Designing a minibinder against a Bacillaceae DUF5348 protein

The target was a DUF5348 domain-containing protein from Bacillaceae, possibly just one domain of it. The site combined a helical face with nearby strands and loops, and the binder was a 67-residue minibinder that met it with two helices.

Target sequence: MGKLTINEATEEMQKLNNEIKRLLKSFGGYEGEQLAYNPDNLDDDFIRSQYLSILYKLNDIQRRIEYLSMPVTEQGIIKHNSLGRYELPSGFYFTSGSVCEILKEDHDDKYWVYTSIEHNGEDYYATALGKNVSIDGKTVRIRYKYA

Starting binder: NKELIVEIGDLKDEIHFIHKQIKKLLDDDDDDEDEKEKKKKIEKLMKMMKKLKKRLQQVIQELKQNQ

Backbone model:
């Protein structure tokens, strides 16, 4: 009758993550490599398009759950490097679509925000901060092992 | 090794860009676009992404062998 704890919610999210991984594998990945269909059949064609759209969305959900399941492995100030990318002090660098947590500061409030790093054709930005806010010098943390 | 590291980053960026294009096309409800042309575009993008992912794996392996 009580509320879920964070640990209980994490367990439920891991169960979902495992089922999504199984489903994606049975389809041959989110591109649907293992989905047999008749491209000349209008119903097959329509359903395939719908399932691919769903699989792409499930892939994004799966990646976020997987990321959140990991401990913070590095926190630091990111800086623009000579190759035009942003990197942490370890040399870990971000590419388009990389996810992380960025420390947002609103006057006296500080809080972590989940974000992706994207490229707008001129520079990288964090979707959570918007295209007009430089990420250079921001405090960032990541939750994955690096090579 | 610097050239390999640059190529890895560029490949990852390009793969992500193509992924976003495919996702947008799959979700696009624009009635003005020919559905056959949209599907051809999606298939072309999927083939391109597959080639880039293969190249990415090759470059990663080459970098590991050099270290």
């Amino acid at each position: 009758m009580g509320k879920l704890t964070i640990n209980e919610a994490t367990e439920e999210m891991q169960k979902l993550n495992n089922e999504i991984k199984r489903l994606l594998k049975s389809f041959g990945g989110y591109e649907g490599e293992q989905l047999a269909y008749n491209p000349d059949n209008l119903d097959d064609d329509f359903i395939r398009s719908q399932y691919l759209s769903i699989l792409y969305k499930l892939n994004d959900i799966q990646r976020r759950i997987e990321y959140l399941s990991m401990p913070v492995t590095e926190q630091g100030i990111i800086k623009h490097n000579s190759l035009g990318r942003y990197e942490l002090p370890s040399g870990f660098y971000f590419t388009s679509g990389s996810v992380c947590e960025i420390l947002k500061e609103d006057h006296d409030d500080k809080y972590w925000v989940y974000t992706s790093i994207e490229h707008n054709g001129e520079d990288y930005y964090a979707t959570a901060l918007g295209k007009n806010v430089s990420i250079d010098g921001k405090t960032v943390r990541i939750r994955y092992k690096y090579a | 090794n610097k050239e390999l590291i640059v190529e890895i980053g560029d490949l990852k960026d390009e793969i992500h860009f193509i992924h976003k294009q495919i996702k947008k096309l799959l979700d696009d409800d624009d009635d003005d676009e020919d559905e056959k042309e949209k599907k051809k575009k999606i298939e072309k993008l999927m083939k391109m992404m597959k080639k880039l992912k293969k190249r990415l794996q090759q470059v990663i392996q080459e970098l590991k062998q050099n270290q």

All structures and binding effects here were computed from modelled interfaces, not measured. A script chose the changes, applying each set to the incumbent, meaning the best design so far. Changed residues always belong to the binder, and the partners they touch belong to the target.

Trial 1. D10G+D13E+K23R altered three charged residues on the first helix. D10 and D13 had formed salt bridges with the target's R85, D13 had also hydrogen-bonded to S96 and Y124, and K23 had rested on Y56 while pairing with D60. Introducing these changes was predicted to lower binding sharply. The binder could no longer be placed reliably. Removing one carboxylate and lengthening another may have disrupted the network around R85, though K23R could have contributed.

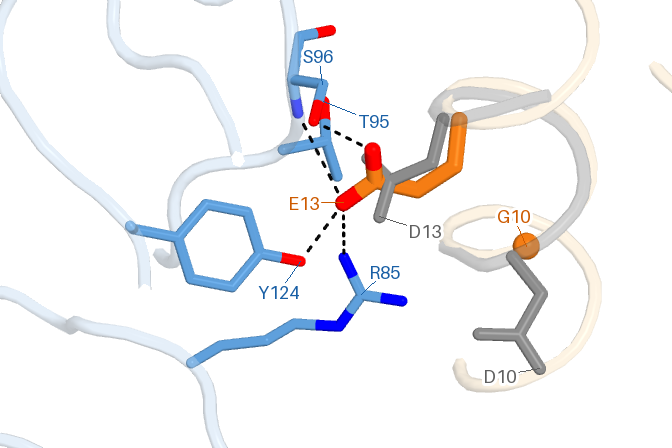
D13E and D10G beside target R85, T95, S96 and Y124, with old side chains gray, new ones orange and target residues blue. Here and below, any dashes link polar atoms that lie close in one sampled model; only those that persist from model to model count as bonds in the text.

Trial 2. I22F+L26Q replaced two hydrophobic residues of the first helix. I22 had leaned on the target's Y56, and L26 on L52, S53 and Y56. With both changes introduced, predicted affinity fell. F22 reached Y30 as well as Y56, but Q26 only grazed L52 and Y56, and the binder's D27 lost its hydrogen bond to S53. A polar amide was probably a poor substitute for leucine on this largely nonpolar patch.

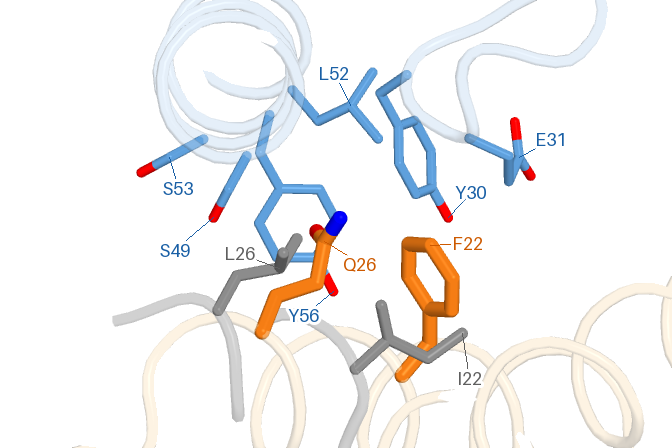
L26Q and I22F with target Y30, E31, S49, L52, S53 and Y56.

Trial 3. G9E+D27Q changed opposite ends of the first helix's contact face. The backbone of G9 had hydrogen-bonded to the target's R85, while D27 had bonded to S53 and paired with K57. The predicted effect on binding was strongly unfavorable, and no dependable binding mode emerged. Glutamate near arginine sounds attractive, but glycine may have allowed a close approach that left no room for a side chain.

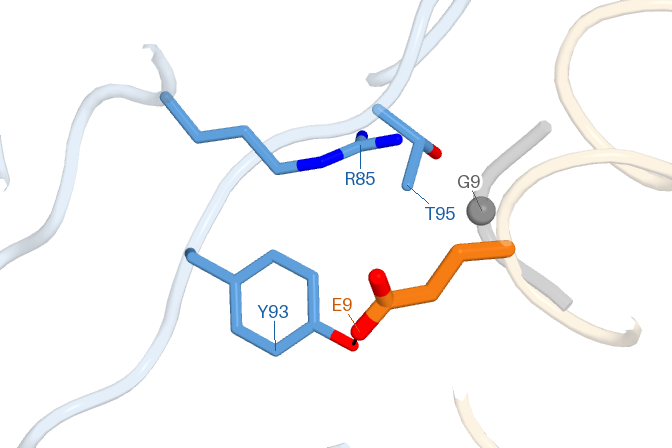
G9E with target R85, Y93 and T95.

Trial 4. K2L+H19V+K39R touched both helices. K2 had no stable partner, H19 had hydrogen-bonded to the target's Y30 and packed against Y30 and Y56, and K39, on the second helix, had paired with D45. This variant was expected to bind more tightly and became the incumbent. L2 brushed L83, and V19 kept the packing without the hydrogen bond. R39 retained D45 and added packing and a hydrogen bond with Y37, despite lying near the positive R48. Arginine's broader reach may have helped, but no change was tested alone.

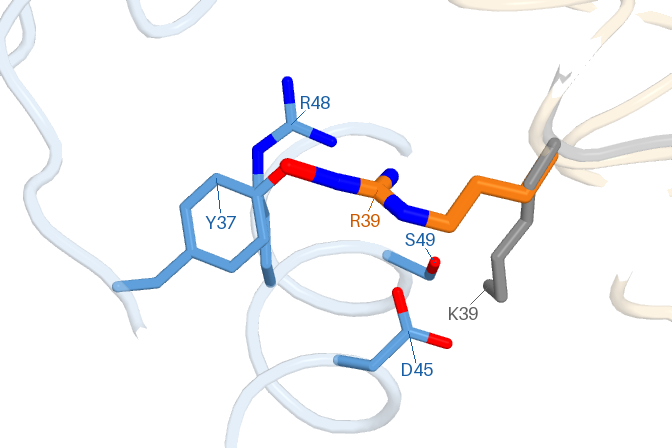
K39R with target Y37, D45, R48 and S49.

Trial 5. V19Y+D27N replaced the valine lying against the target's Y30 and Y56 and the aspartate engaging S53 and K57. The binder bearing them outperformed the incumbent in the predictions, and both changes were carried forward. Y19 kept the aromatic neighbors, packed against D60, and hydrogen-bonded to N59, D60 and the Y56 backbone. N27 held S53 but gave up the salt bridge. Tyrosine plausibly suited this spot by offering a ring to the aromatics and a hydroxyl to the polar residues beyond.

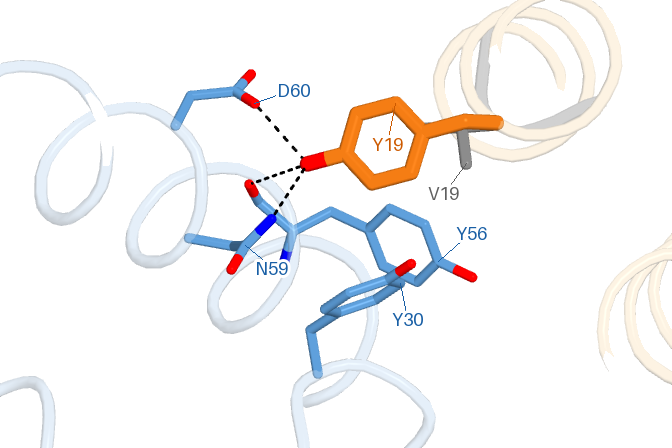
V19Y with target Y30, Y56, N59 and D60.

Trial 6. F17Y+M46I changed F17, which had no lasting target contact, and M46, which sat on the second helix against the target's E31. Introducing them was predicted to leave binding about the same, so the incumbent stayed. Y17 also found no partner, and I46 still rested on E31, consistent with two conservative swaps.

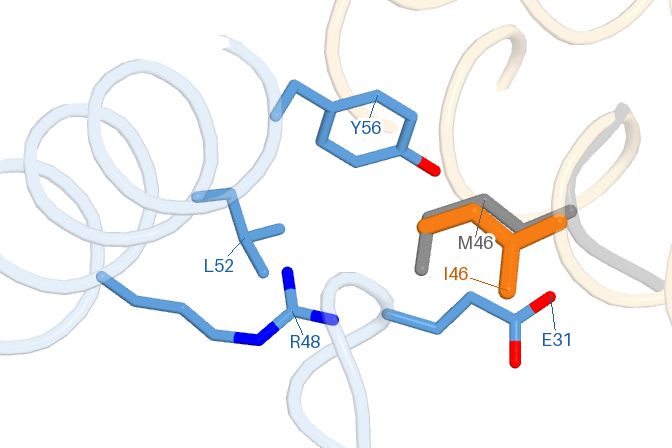
M46I with target E31, R48, L52 and Y56.

Trial 7. H16Q+Y19L altered the middle of the first helix. H16 had packed against the target's S96, G97 and E118 and hydrogen-bonded to E118, while Y19 had linked Y30 and Y56 with N59 and D60. With these changes, modelled affinity fell steeply. Q16 reproduced the histidine's contacts, whereas L19 kept only the packing on Y30 and Y56. Losing the tyrosine's hydrogen bonds was a likely cost, though the contacts did not fully explain so large a drop.

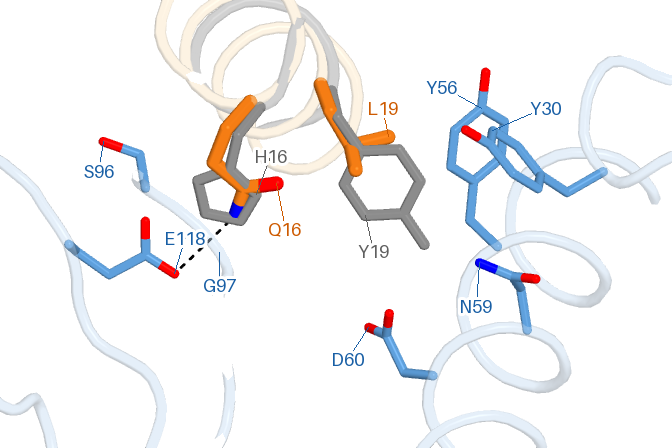
H16Q and Y19L with target Y30, Y56, N59, D60, S96, G97 and E118.

Trial 8. Y19F+R39K+M49K removed the hydroxyl of Y19, which had bonded to the target near D60. The binder's R39 had engaged D45 and the backbone of the target's P39, and M49 had packed against Y30 and E31. The computed effect on binding was unfavorable. F19 retained only Y30 and Y56, and K39 kept D45 but lost P39. K49 bonded to Y30 and paired with E31, while the binder's K53 lost its own bond to Y30. The result again suggested that a ring alone fell short at position 19, without isolating that change.

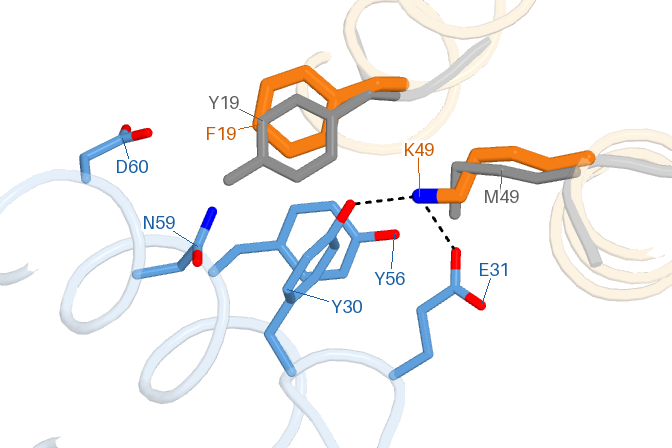
Y19F and M49K with target Y30, E31, Y56, N59 and D60.

Trial 9. K12R+Y19K+K53R changed K12, which lay on the target's T95, Y19, with its packing and bonds around Y56 and D60, and K53, which engaged Y30 and E31. This variant was expected to bind less tightly than the incumbent. Both arginines preserved the lysines' contacts. K19 still packed on Y30 and Y56 and formed a salt bridge with D60, but lost the N59 bond and came near the target's R63. Repulsion there may have offset the new pairing.

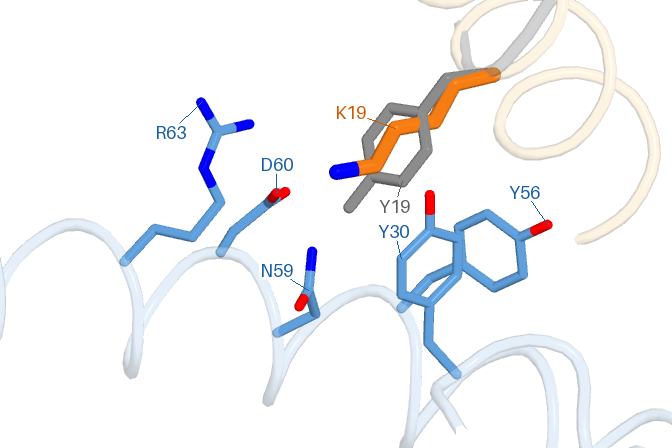
Y19K with target Y30, Y56, N59, D60 and R63.

Trial 10. N27Y+I42V+E43D replaced N27, which had hydrogen-bonded to the target's S53, and two second-helix residues: I42, with no steady partner, and E43, paired with R48. The binder bearing these changes was predicted to outperform the incumbent and took its place. Y27 packed against S53 and K57 and bonded to the K57 backbone. V42 stayed off the target, and D43 kept R48. The binder's R39 gained contact with S49, while Y19 lost its bond to the Y56 backbone. The extra surface covered by Y27 was the likeliest benefit, although the three changes were never separated.

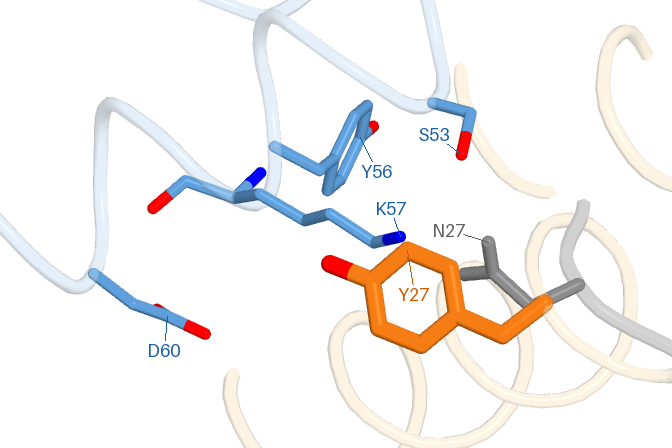
N27Y with target S53, Y56, K57 and D60.

Trial 11. L2D+D43N changed L2, by then packed against the target's L83, and D43, paired with R48. Introducing them was predicted to leave binding essentially intact, and neither was kept. D2 had no steady contact, while N43 held R48 through a hydrogen bond. The leucine contact at the binder's tip appeared dispensable, and a neutral polar partner seemed enough for R48.

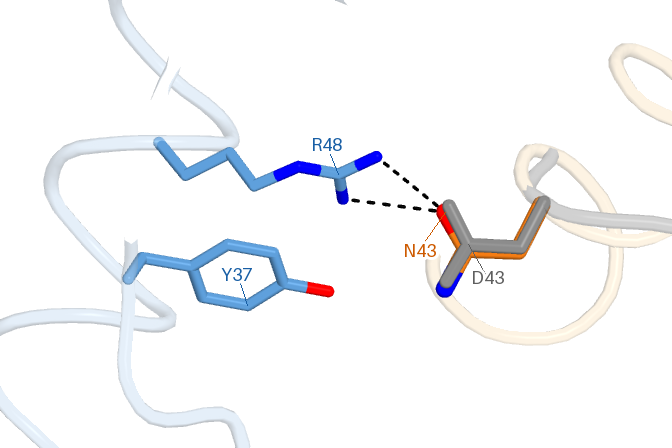
D43N with target Y37 and R48.

Trial 12. G9S+L26E+Y27K replaced the glycine beside the target's R85, the leucine on L52, S53 and Y56, and the tyrosine on S53 and K57. With these introduced, predicted affinity dropped heavily, and the complex had no trustworthy arrangement. Serine could have crowded R85, glutamate put a charge on a nonpolar patch, and lysine could have repelled K57. Any of these might have been responsible.

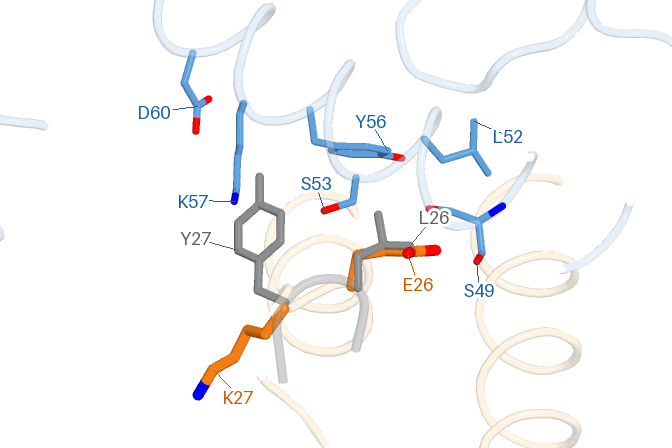
L26E and Y27K with target S49, L52, S53, Y56, K57 and D60.

Trial 13. I22R+D43L swapped out the isoleucine resting on the target's Y56 and the aspartate paired with R48. The modelled effect on binding was severely unfavorable. R22 packed against Y56 and hydrogen-bonded to it, and Y19 regained its backbone bond there, but the binder's M46 lost contact with Y56 and L43 found no partner. Arginine may have disturbed the hydrophobic packing around Y56, and leucine could not offer R48 the polar partner that glutamate, aspartate and asparagine had.

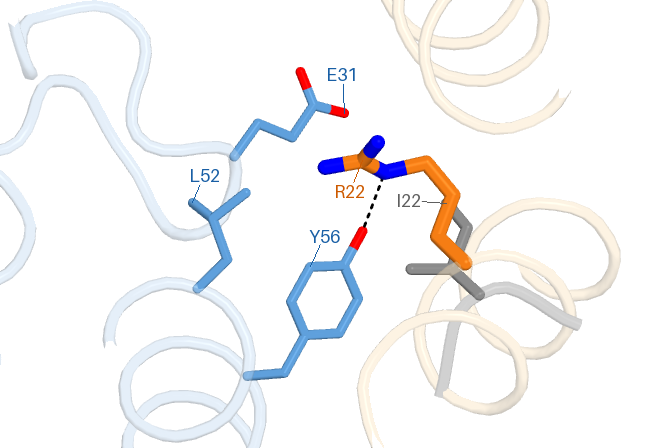
I22R with target E31, L52 and Y56.

Trial 14. G9R+D10W+L26H changed both G9 and D10, which had engaged the target's R85, along with L26 on the L52, S53 and Y56 patch. This variant was expected to bind far less tightly than the incumbent, and its position on the target was left uncertain. Bulk and positive charge beside R85, with a salt bridge removed, were plausible causes, as was the more polar histidine at 26.

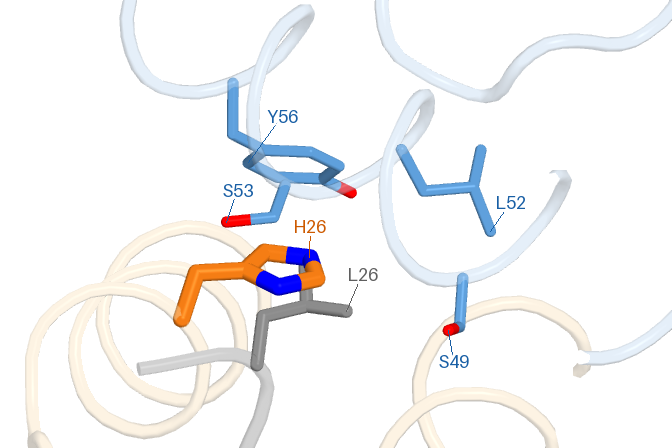
L26H with target S49, L52, S53 and Y56.

Trial 15. L2F+I5V+L26K altered L2 on the target's L83, I5, which only skimmed Y93, and L26 on L52, S53 and Y56. The binder bearing them underperformed the incumbent by a wide predicted margin. All three new residues touched the same partners as before, though the binder's Y27 lost its packing on S53. The contacts alone explained little, but lysine may have paid heavily for partly burying its charge where leucine had sat.

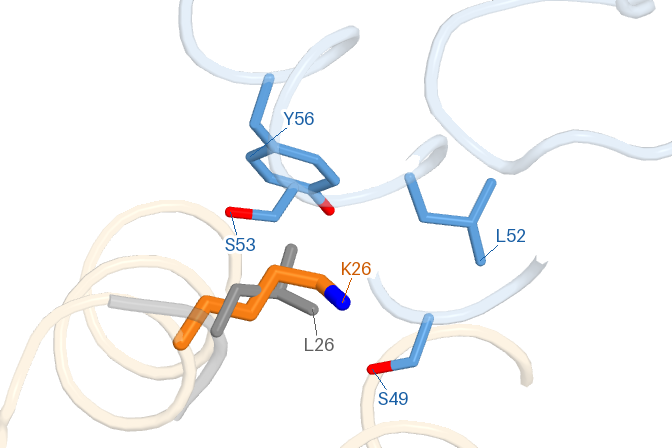
L26K with target S49, L52, S53 and Y56.

Trial 16. I8V+K20E shortened I8, which grazed the target's Y93, and reversed the charge of K20, which had paired with E118. Introducing these changes was predicted to leave binding roughly unchanged, and the incumbent remained. V8 still grazed Y93, while E20 had no stable contact. The salt bridge apparently contributed little, as is common for pairs exposed to water.

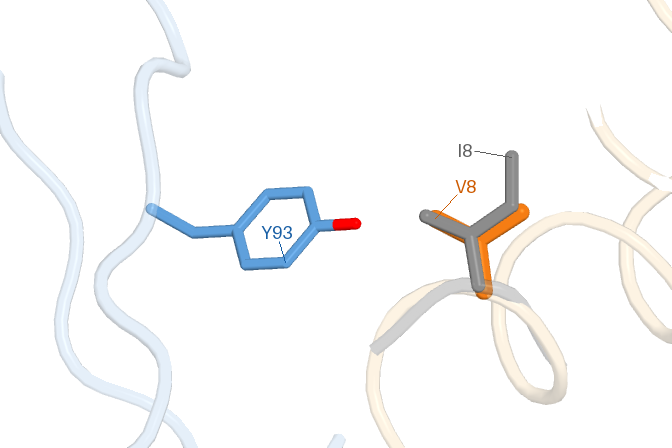
I8V with target Y93.

Trial 17. I8M+L26S+E35Y changed I8 and E35, which made only glancing contact with the target's Y93 and S49 respectively, and L26, packed on L52, S53 and Y56. With them introduced, computed affinity fell a long way. M8 and Y35 stayed marginal, brushing Y93 and F46, and S26 merely skimmed S53. The binder's M46 reached L52 and Y19 regained its Y56 backbone bond, but these gains apparently could not replace the leucine's packing.

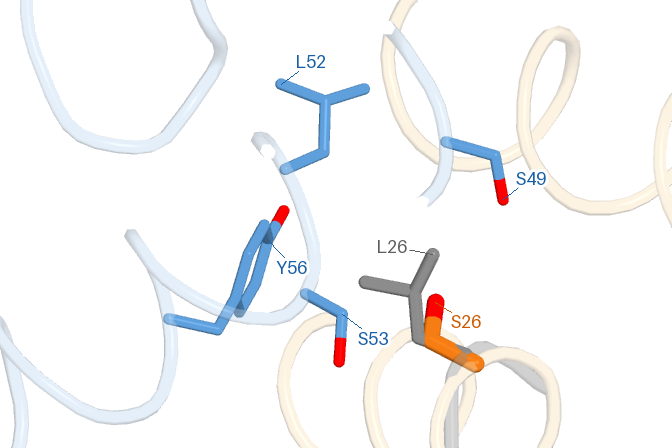
L26S with target S49, L52, S53 and Y56.

The best design overall was the one from trial 10, carrying K2L+H19Y+D27Y+K39R+I42V+E43D relative to the start. It was predicted to bind far better than the starting binder, with a confidently modelled interface.

Final binder: NLELIVEIGDLKDEIHFIYKQIKKLLYDDDDDEDEKEKRKKVDKLMKMMKKLKKRLQQVIQELKQNQ

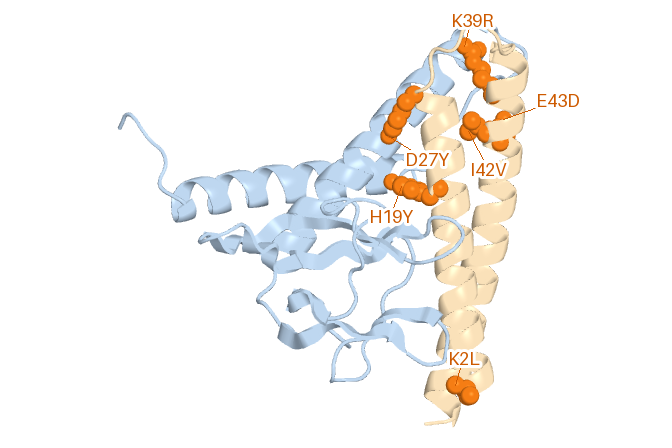
The whole final complex, with the target pale blue, the binder pale orange and side chains that differ from the start shown as orange spheres.

The predictions favored a first helix anchored in two regions, though changes always came in groups, so each assignment is an inference. Near the target's R85, they favored binder G9 with aspartates at 10 and 13. Every variant that replaced any of these lost a reliable binding mode. Around the target's Y56, they favored hydrophobic I22 and L26, flanked by tyrosines that could both pack and hydrogen-bond: Y19 toward N59 and D60, and Y27 toward S53 and K57.

On the second helix, the favored design offered R39 to the target's D45, an acidic or neutral polar residue at 43 to R48, and M46, M49 and K53 to the region around Y30 and E31. Binder positions 2, 8, 17, 20 and 46 tolerated the swaps in trials 6, 11 and 16. The predictions argued most consistently against adding a side chain at 9, giving up the tyrosine at 19, or putting a polar or charged residue in place of the leucine at 26.